The target was a WG repeat protein from Bacteroidota, or possibly one domain of it: MKTLLILISFLFLTNSNVMHQDRILKLDENGNIIGLPKEFSPAKFDLNKKILRINDKEIIFPKCLNYYFEEHKNPQLNLSASWYHSKEIMPYYLNFKISDKSVNYGYTILVDLETLELIYVNKSITKGNTTYNPEIELEEKCLTEYKSGIRTLN

The starting design was a 65-residue minibinder: MIIPVANKREVDRRALELADEAARRGYQVDLFNMRQPNGKPAALVIAERPGEEPPIVLYIAETDQ

Modelled complex:
């Protein structure tokens, strides 16, 4: 069995074709998501109604997700995405990061950029150079409501 | 890179070890705990360094062995 030290030394050599880098997006005052390539257009998110539109797909986030948008006293939403990596490791995704500068934790909601399916929800805690993102296990009813709400538009 | 491990405890342990070592080497690190599509645990460690280096991506997954 190879030791962890061999795997860590591999960090310097692993420069595979899999490049995983989140791109920071902007959400304008009209709900347009700025920064995605054109194959994911139109891209919109209505923060008040929690309606996401990417290309020909739309989802209204179920109320079970409202907690993660609203639990903070002064929530700030930051959008990012990744679409240039190998999907063997990770789907292309849109990342909703909700935080409040007054606390040391936030929430991350990760949505498949092509299908709008929910990938996961995490609680994010930053300590030093490391951000820990343990998964929040959502109720089965919430997952079912989410998936049933995805629709394809004309 | 995919790193197969036997159970959830090994997913957590290996992810923390890799994230910790990357942080010691000066990387900015993201560690995600998640579930695979089959329901089994996994972790994703993303290590980035300012500049021209591409990020290091490590996927630690419980597999059937």
């Amino acid at each position: 069995m190879k030791t962890l030290l061999i795997l860590i030394s591999f960090l310097f050599l692993t420069n595979s074709n899999v490049m995983h880098q989140d791109r920071i997006l902007k959400l304008d005052e009209n709900g347009n998501i700025i920064g995605l390539p054109k194959e994911f257009s139109p891209a919109k998110f209505d923060l008040n109604k929690k309606i996401l539109r990417i290309n020909d797909k739309e989802i209204i986030f179920p109320k079970c997700l409202n907690y993660y948008f609203e639990e903070h006293k002064n929530p700030q939403l930051n959008l990012s995405a990744s679409w240039y990596h190998s999907k063997e490791i990770m789907p292309y995704y849109l990342n909703f990061k909700i935080s409040d500068k007054s606390v040391n934790y936030g929430y991350t909601i990760l949505v498949d950029l092509e299908t709008l399916e929910l990938i996961y929800v995490n609680k994010s805690i930053t300590k030093g150079n490391t951000t820990y993102n343990p998964e929040i296990e959502l109720e089965e009813k919430c997952l079912t409501e989410y998936k049933s709400g995805i629709r394809t538009l004309n | 890179m995919i790193i197969p491990v036997a159970n959830k405890r090994e997913v957590d342990r290996r992810a923390l070890e890799l994230a910790d070592e990357a942080a010691r080497r000066g990387y900015q690190v993201d560690l995600f705990n998640m579930r695979q599509p089959n329901g089994k645990p996994a972790a994703l460690v993303i290590a980035e360094r300012p500049g021209e280096e591409p990020p290091i991506v490590l996927y630690i997954a419980e597999t059937d062995q």

At the site, the binder's second strand lay alongside the target's Asn129 to Asn133, joined by backbone hydrogen bonds as in a β-sheet. The binder's helix and fourth strand also touched the target's hydrophobic N-terminal stretch. All structures and binding changes described here came from computation, and none was measured in the laboratory.

The first candidate was V29T+F32S+N33L. Val29 had paired with the target's backbone and rested on its Thr130, Phe32 had packed against the target's Tyr120 and Asn133, and Asn33 had bonded to the target's Asn122 and Asn133. The combination was predicted to be deleterious. No reliable pose emerged, perhaps because threonine and serine offered less nonpolar surface to bury.

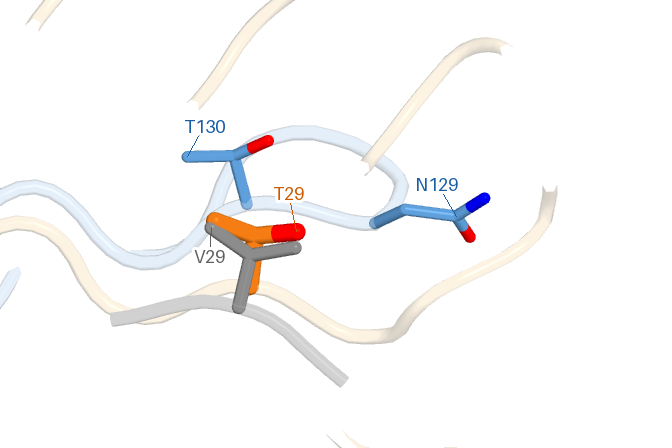
V29T is shown near the target's Asn129 and Thr130, with the old side chain gray, the new one orange and target residues blue. Dashes in these pictures mark polar contacts in a single prediction; the text goes by what most predictions agree on, which may be fewer bonds.

In L31K+N33Q+K40L, Leu31 had paired with the target's Thr131 and Asn133 while lying on its Tyr132, Asn33 had continued the pairing, and Lys40 had lacked a steady partner. This candidate was a far better predicted binder and became the running best. Lys31 kept leucine's contacts, and Gln33 added packing on the target's Glu135. As the pose shifted, the binder's Asp30 formed a salt bridge with the target's Lys97, and Phe32 reached the target's Thr108 and Leu110. This fuller fit probably helped, although no single substitution could be credited.

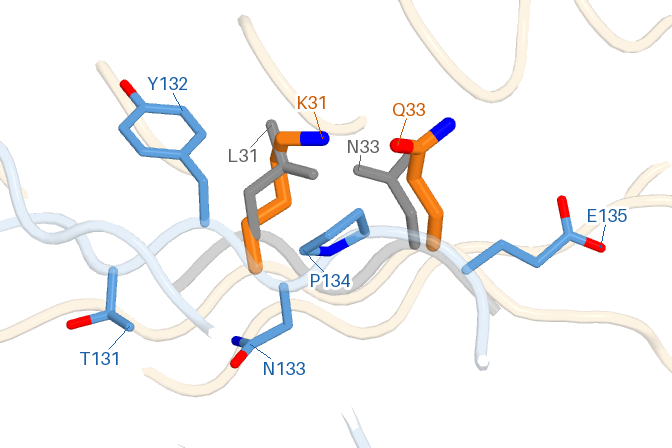
L31K and N33Q are shown with the target's Thr131 through Glu135.

Q28E+V29G+R35N altered Gln28, which had hydrogen-bonded to the target's Asn129, the strand-pairing Val29, and Arg35, which had formed a salt bridge with the target's Glu135. It was expected to be a much weaker binder, and its placement was uncertain. Glycine tends to destabilize strands, and neutral asparagine cannot form a salt bridge, so either may have contributed.

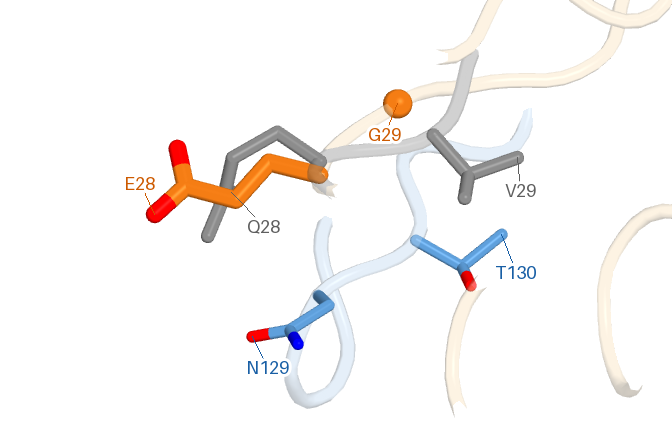
V29G and Q28E are overlaid on the earlier pose near the target's Asn129 and Thr130.

Next came A19L+Q33Y+I46K. Ala19, in the helix, had grazed the target's Thr130, Gln33 had lain against the target's Pro134 and Glu135, and Ile46, in the third strand, had packed on the target's Tyr93. Predicted binding was far weaker, with no dependable pose. Added bulk at 19 and 33, or a charge at the nonpolar 46, could have been responsible.

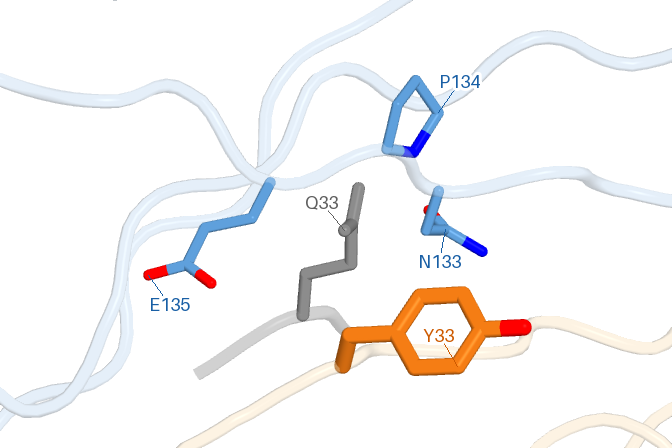
Q33Y is shown with the target's Asn133, Pro134 and Glu135.

Q28E+R35Q+E52D revisited the partners of the target's Asn129 and Glu135 and shortened Glu52, a loop residue without steady contact. The substitutions were expected to hurt greatly, and the complex could not be modelled with confidence. Both Q28E and R35Q made the pairing strand more negative, which plausibly suited the nearby acidic Glu135 poorly.

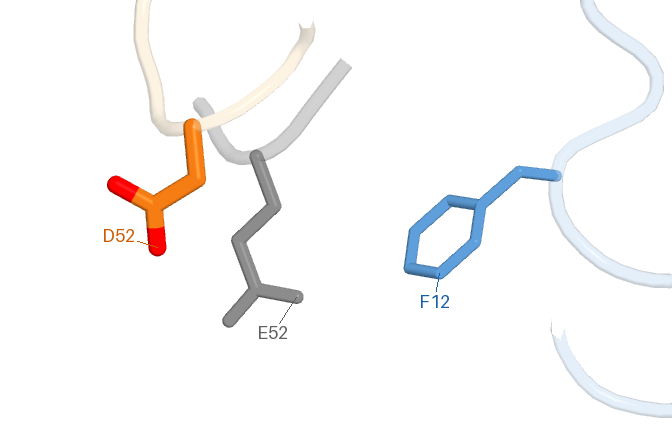
E52D is overlaid on the earlier pose with the target's Phe12.

In K31R+L44A+I56L, Lys31 had rested on the target's Tyr132, Leu44 on its Tyr93 and Ile56 on its Asn15. This candidate was a far poorer predicted binder. Arg31 preserved the pairing and Leu56 met the target's Leu11 and Phe12, but Ala44 had no steady contact. The pose moved, breaking the links from Gln28, Asp30 and Phe32 to the target's Asn129, Lys97 and Thr108, respectively. Backbone pairing alone was apparently insufficient.

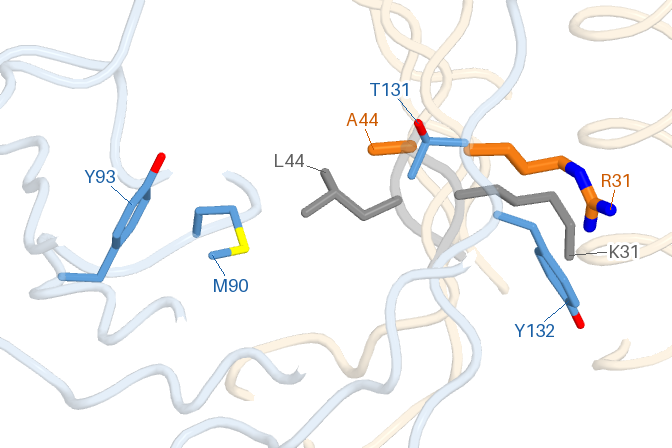
K31R and L44A are shown with the target's Met90, Tyr93, Thr131 and Tyr132.

F32V+E48R+P55V replaced Phe32, which had nestled among the target's Thr108, Leu110, Tyr120 and Asn133. Glu48 had only brushed the target's Ile24 and Ser80, and Pro55 its Arg23. The candidate was predicted to bind much more weakly and had no trustworthy pose. Valine was probably too short to span the ring's partners, though the charge reversal at 48 may also have mattered.

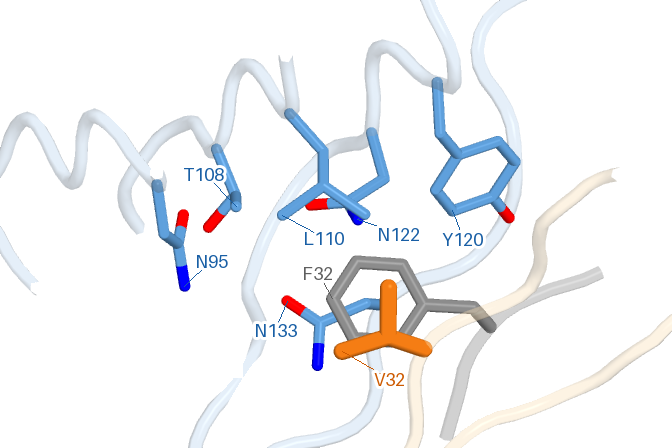
F32V is shown with the target's Asn95, Thr108, Leu110, Tyr120, Asn122 and Asn133.

V29S+K31A+Y59I changed the residues lying on the target's Thr130 and Tyr132, together with Tyr59, which had packed on the target's Ile89 and Met90 and bonded to the Ile89 backbone. The set was predicted to be strongly deleterious. Without a credible pose, the cause could only be inferred: each side chain became smaller, leaving less to bury.

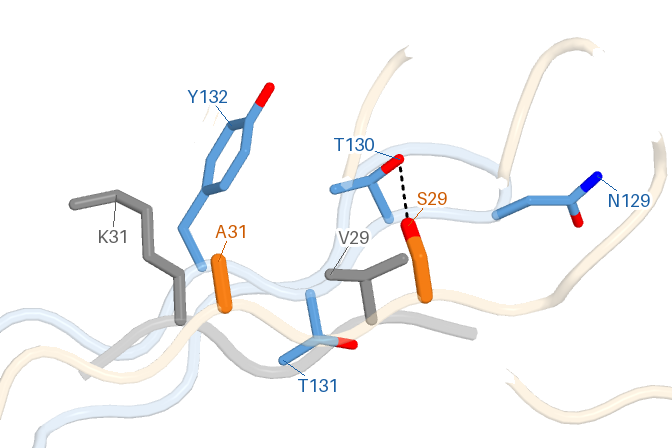
K31A and V29S are shown with the target's Asn129 through Tyr132.

In M1K+Q28E+F32I, Met1 had made no lasting contact, Gln28 had engaged the target's Asn129, and Phe32 had occupied the patch around the target's Leu110 and Tyr120. A much weaker binder was expected, and its position remained unresolved. Isoleucine is hydrophobic but lacks a broad, flat ring, suggesting that shape mattered at 32, although Q28E confounded the comparison.

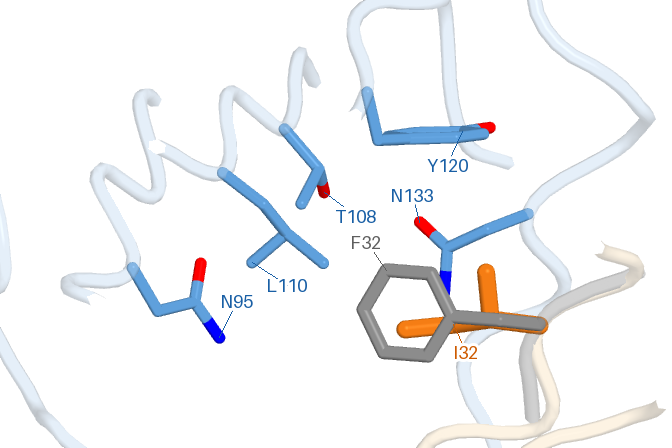
F32I is overlaid on the earlier pose with the target's Asn95, Thr108, Leu110, Tyr120 and Asn133.

L16H+K31L+T63V restored leucine at 31, where lysine had packed on the target's Tyr132. Leu16 had just reached the same tyrosine, and Thr63 had had no steady partner. This candidate was predicted to bind more tightly and became the running best. Each new residue behaved like its predecessor, so the contacts did not explain the gain. Leucine may simply have suited an aromatic neighbor better than charged lysine did.

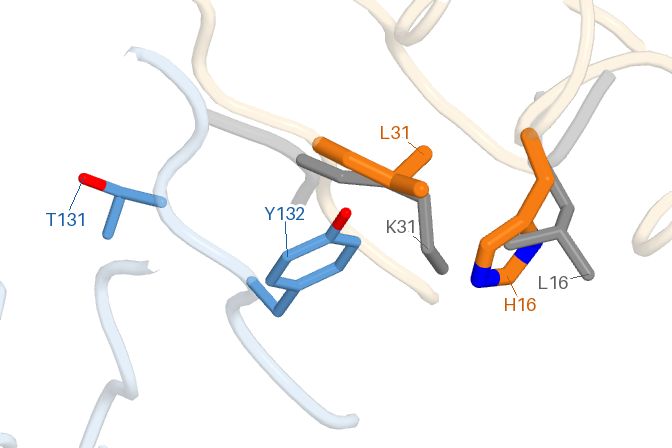
K31L and L16H are shown with the target's Thr131 and Tyr132.

In I3P+R25K+L58I, only Arg25 had held a steady contact, packing on and hydrogen-bonding to the target's Ser9. The combination was expected to hurt considerably. Lys25 lost that contact, Ile58 met the target's Ile8, and the shifted binder paired Val57 and Tyr59 with the target's Ser9 and Leu7. Meanwhile, the binder's Ile2 left the target's Ile89. The new N-terminal contacts apparently offered no compensation, and proline may have disturbed the binder's first strand.

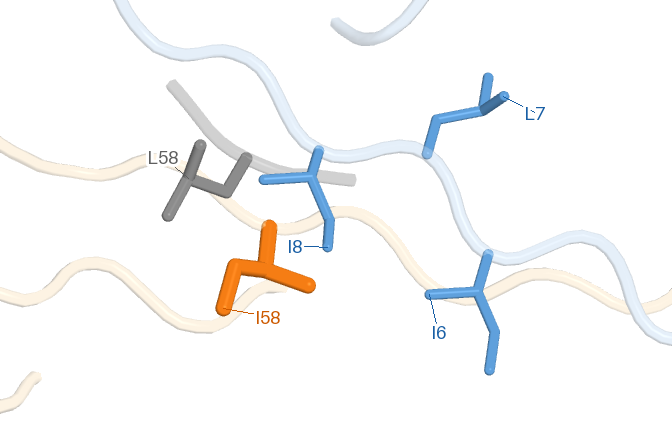
L58I is shown with the target's Ile6, Leu7 and Ile8.

H16R+I60L+A61I changed His16, which had skimmed the target's Tyr132, and the fourth-strand residues Ile60 and Ala61, neither in steady contact. The substitutions were predicted to be beneficial and were carried into the running best. Arg16 and Ile61 had no steady partners, but Leu60 packed on the target's Ile89. In the shifted pose, Leu58 settled against the target's His85, Ile89 and Met90, while Pro54, Val57 and Tyr59 lost contacts with that loop. The leucines may have covered its nonpolar surface better.

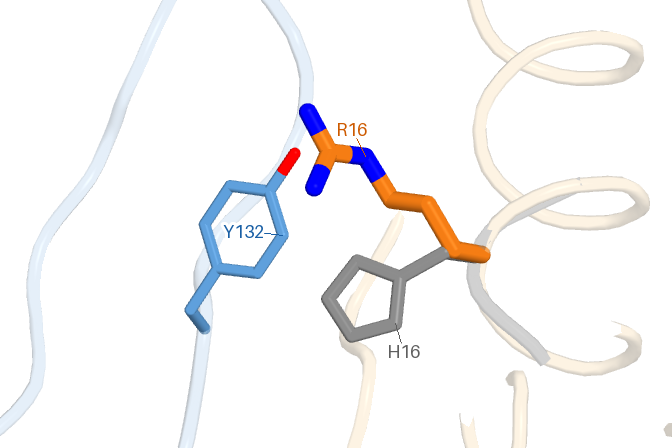
H16R is shown near the target's Tyr132, with the old binder overlaid on the new pose.

F32A+L44P+E52D removed the ring that had lain against the target's Leu110 and Tyr120. Leu44 had by now been resting on the target's Met90, and Glu52 had grazed its His20. The result was a far poorer predicted binder with no convincing pose. Alanine probably left the ring's patch uncovered, and proline, lacking a backbone NH, could have disrupted the third strand.

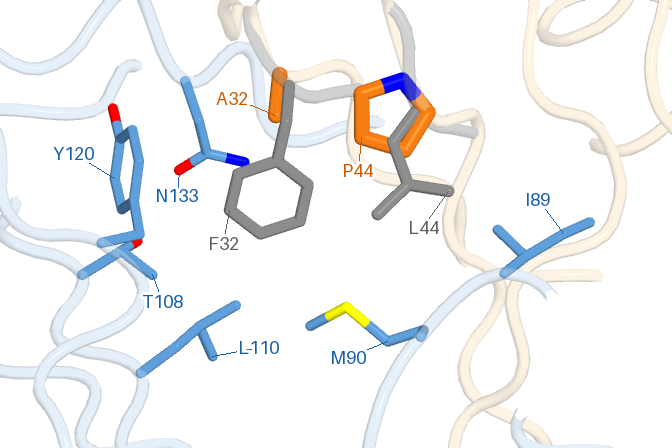
F32A and L44P are overlaid on the earlier pose with the target's Ile89, Met90, Thr108, Leu110, Tyr120 and Asn133.

In L31F+I46L+E52D, Leu31 had packed on the target's Tyr132, Ile46 had packed on its Tyr93, and Glu52 had lightly met its His20. Binding was predicted to be much weaker. Phe31 kept leucine's contacts, but the pose shifted, Leu46 only brushed the target's Arg23 and Tyr93, and Asp52 had no steady partner. Looser packing at 46 was one possible cause, since leucine branches farther from the backbone than isoleucine.

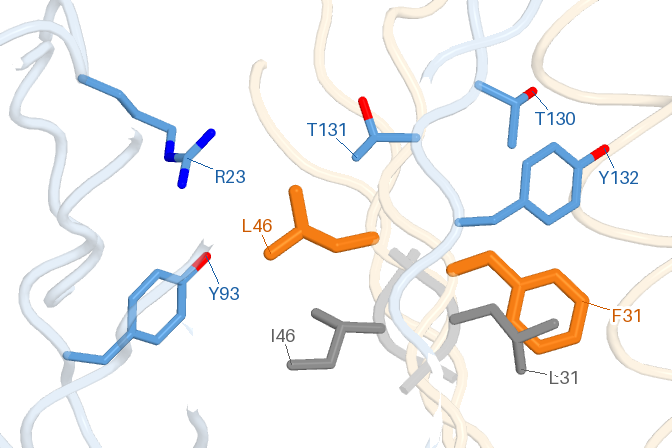
L31F and I46L are shown with the target's Arg23, Tyr93, Thr130, Thr131 and Tyr132.

R16V+V29F+I46W replaced Arg16, which had lacked steady contact, and put aromatic rings where Val29 and Ile46 had met the target's Thr130 and Tyr93. The candidate was expected to be a far weaker binder. No firm pose was found, perhaps because large rings crowded spaces suited to compact side chains.

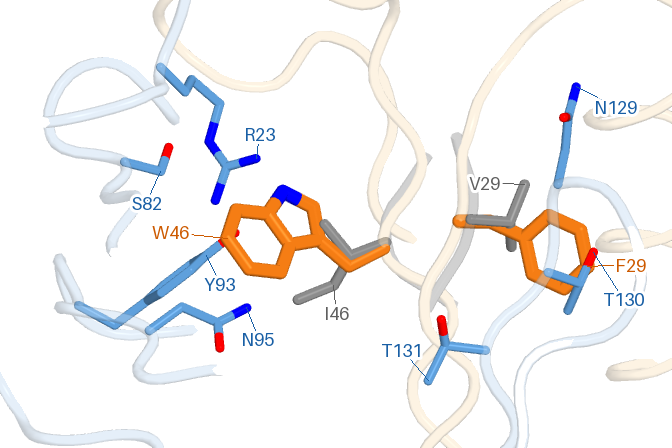
V29F and I46W are overlaid on the earlier pose with the target's Arg23, Ser82, Tyr93, Asn95 and Asn129 through Thr131.

In A23Y+L31Q+L60M, the helical Ala23 had sat just within reach of the target's Asn129 and Thr130, while Leu31 and Leu60 had packed on its Tyr132 and Ile89. These changes were predicted to be highly deleterious, leaving the pose in doubt. Tyrosine may not have fitted at 23, and glutamine offered less nonpolar surface than leucine.

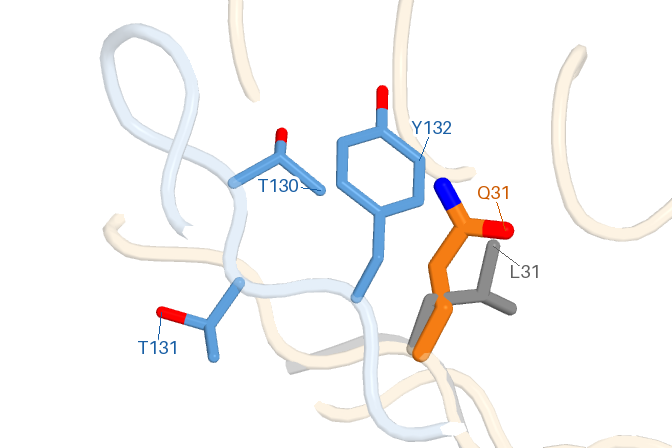
L31Q is overlaid on the earlier pose with the target's Thr130, Thr131 and Tyr132.

A23L+E52Q+E53N again enlarged Ala23 beside the target's Asn129 and Thr130, and neutralized Glu52 and Glu53, which had both grazed the target's His20. It was a much poorer predicted binder and could not be placed reliably. Together with the tyrosine variant, this suggested little room at 23, though the lost charges were an alternative explanation.

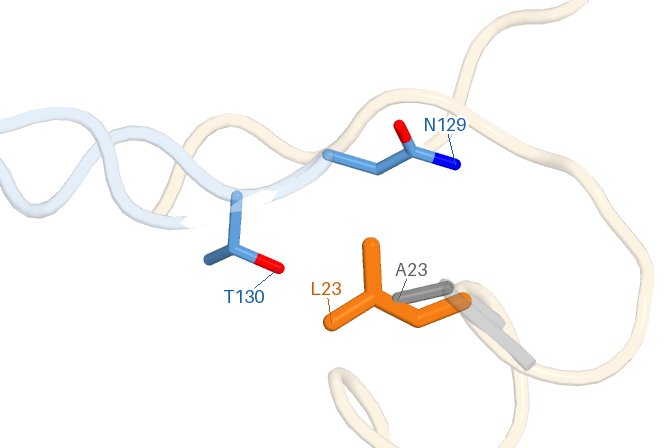
A23L is overlaid on the earlier pose near the target's Asn129 and Thr130.

R35K+I46M+I56N altered the salt bridge from Arg35 to the target's Glu135, and the packing of Ile46 and Ile56 on the target's Tyr93 and His85. The candidate was predicted to bind far more weakly, with no assured pose. Lysine kept the charge but not arginine's reach, and both strands lost a β-branched residue, any of which might have loosened the fit.

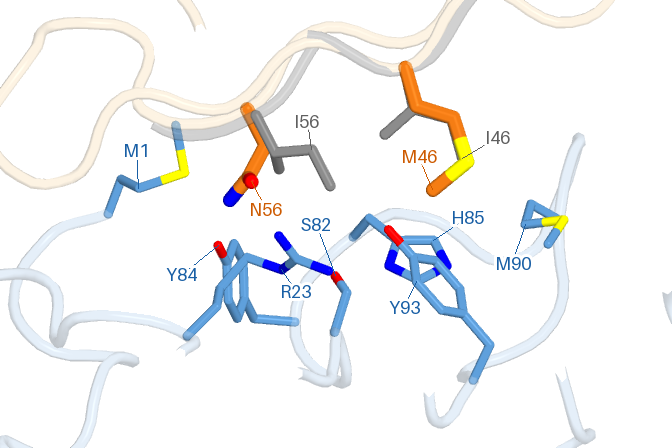
I56N and I46M are overlaid on the earlier pose with the target's Met1, Arg23, Ser82, Tyr84, His85, Met90 and Tyr93.

In A19N+V29S+L60I, Ala19 had brushed the target's Thr130, Val29 had packed on it, and Leu60 had rested on the target's Ile89. The substitutions were expected to hurt badly, and no clear pose emerged. Polar side chains may have suited the space around Thr130 poorly, while isoleucine at 60 had lacked steady contact in an earlier design.

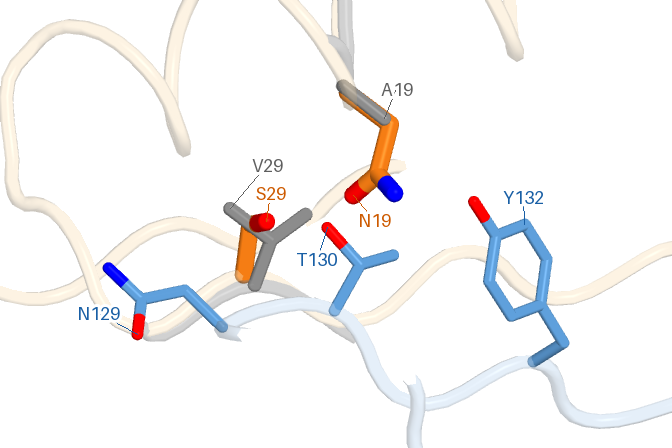
V29S and A19N are overlaid on the earlier pose with the target's Asn129, Thr130 and Tyr132.

The best design overall carried L16R+N33Q+K40L+I60L+A61I+T63V relative to the start, with position 31 back at leucine. It was a far better predicted binder than the starting design, and its interface was modelled with confidence: MIIPVANKREVDRRARELADEAARRGYQVDLFQMRQPNGLPAALVIAERPGEEPPIVLYLIEVDQ

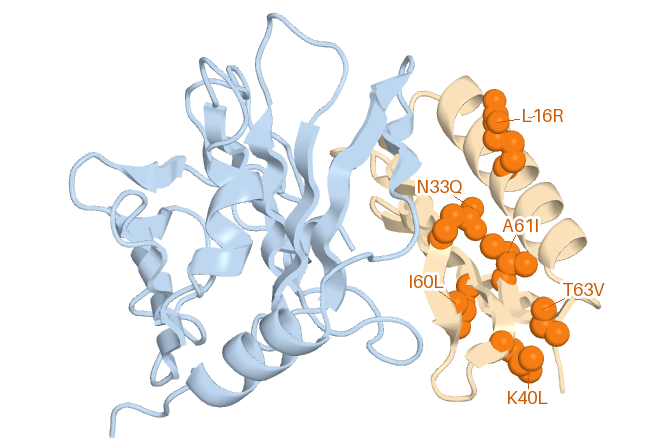
The whole final complex is shown with the target pale blue, the binder pale orange and the side chains that differ from the start as orange spheres.

For this target, the predictions favored a binder strand paired with the backbone from Asn129 to Asn133 and supported by well-fitting side chains. These were a compact, nonpolar Val29 on the target's Thr130, Leu31 on its Tyr132 (lysine was also accommodated), and the Phe32 ring against its Thr108, Leu110, Tyr120 and Asn133. Polar residues complemented them: the binder's Gln28 and Gln33 met the target's Asn129 and Pro134, while the binder's acidic Asp30 and basic Arg35 formed salt bridges with the target's Lys97 and Glu135.

The predictions also favored aliphatic packing beside that strand, with the binder's Ile46 on the target's Tyr93, and its Ile2, Leu44, Ile56, Leu58 and Leu60 on the target's loop from His85 to Met90. The binder's Glu48 added a salt bridge to the target's Arg23 and a hydrogen bond to Tyr93. Disfavored candidates included those that shrank Phe32, replaced Val29, Arg35 or Ile46, put glutamate at 28, enlarged Ala19 or Ala23, or placed proline in a strand. Because substitutions were always made in groups, these were patterns in the predictions rather than isolated effects of single residues.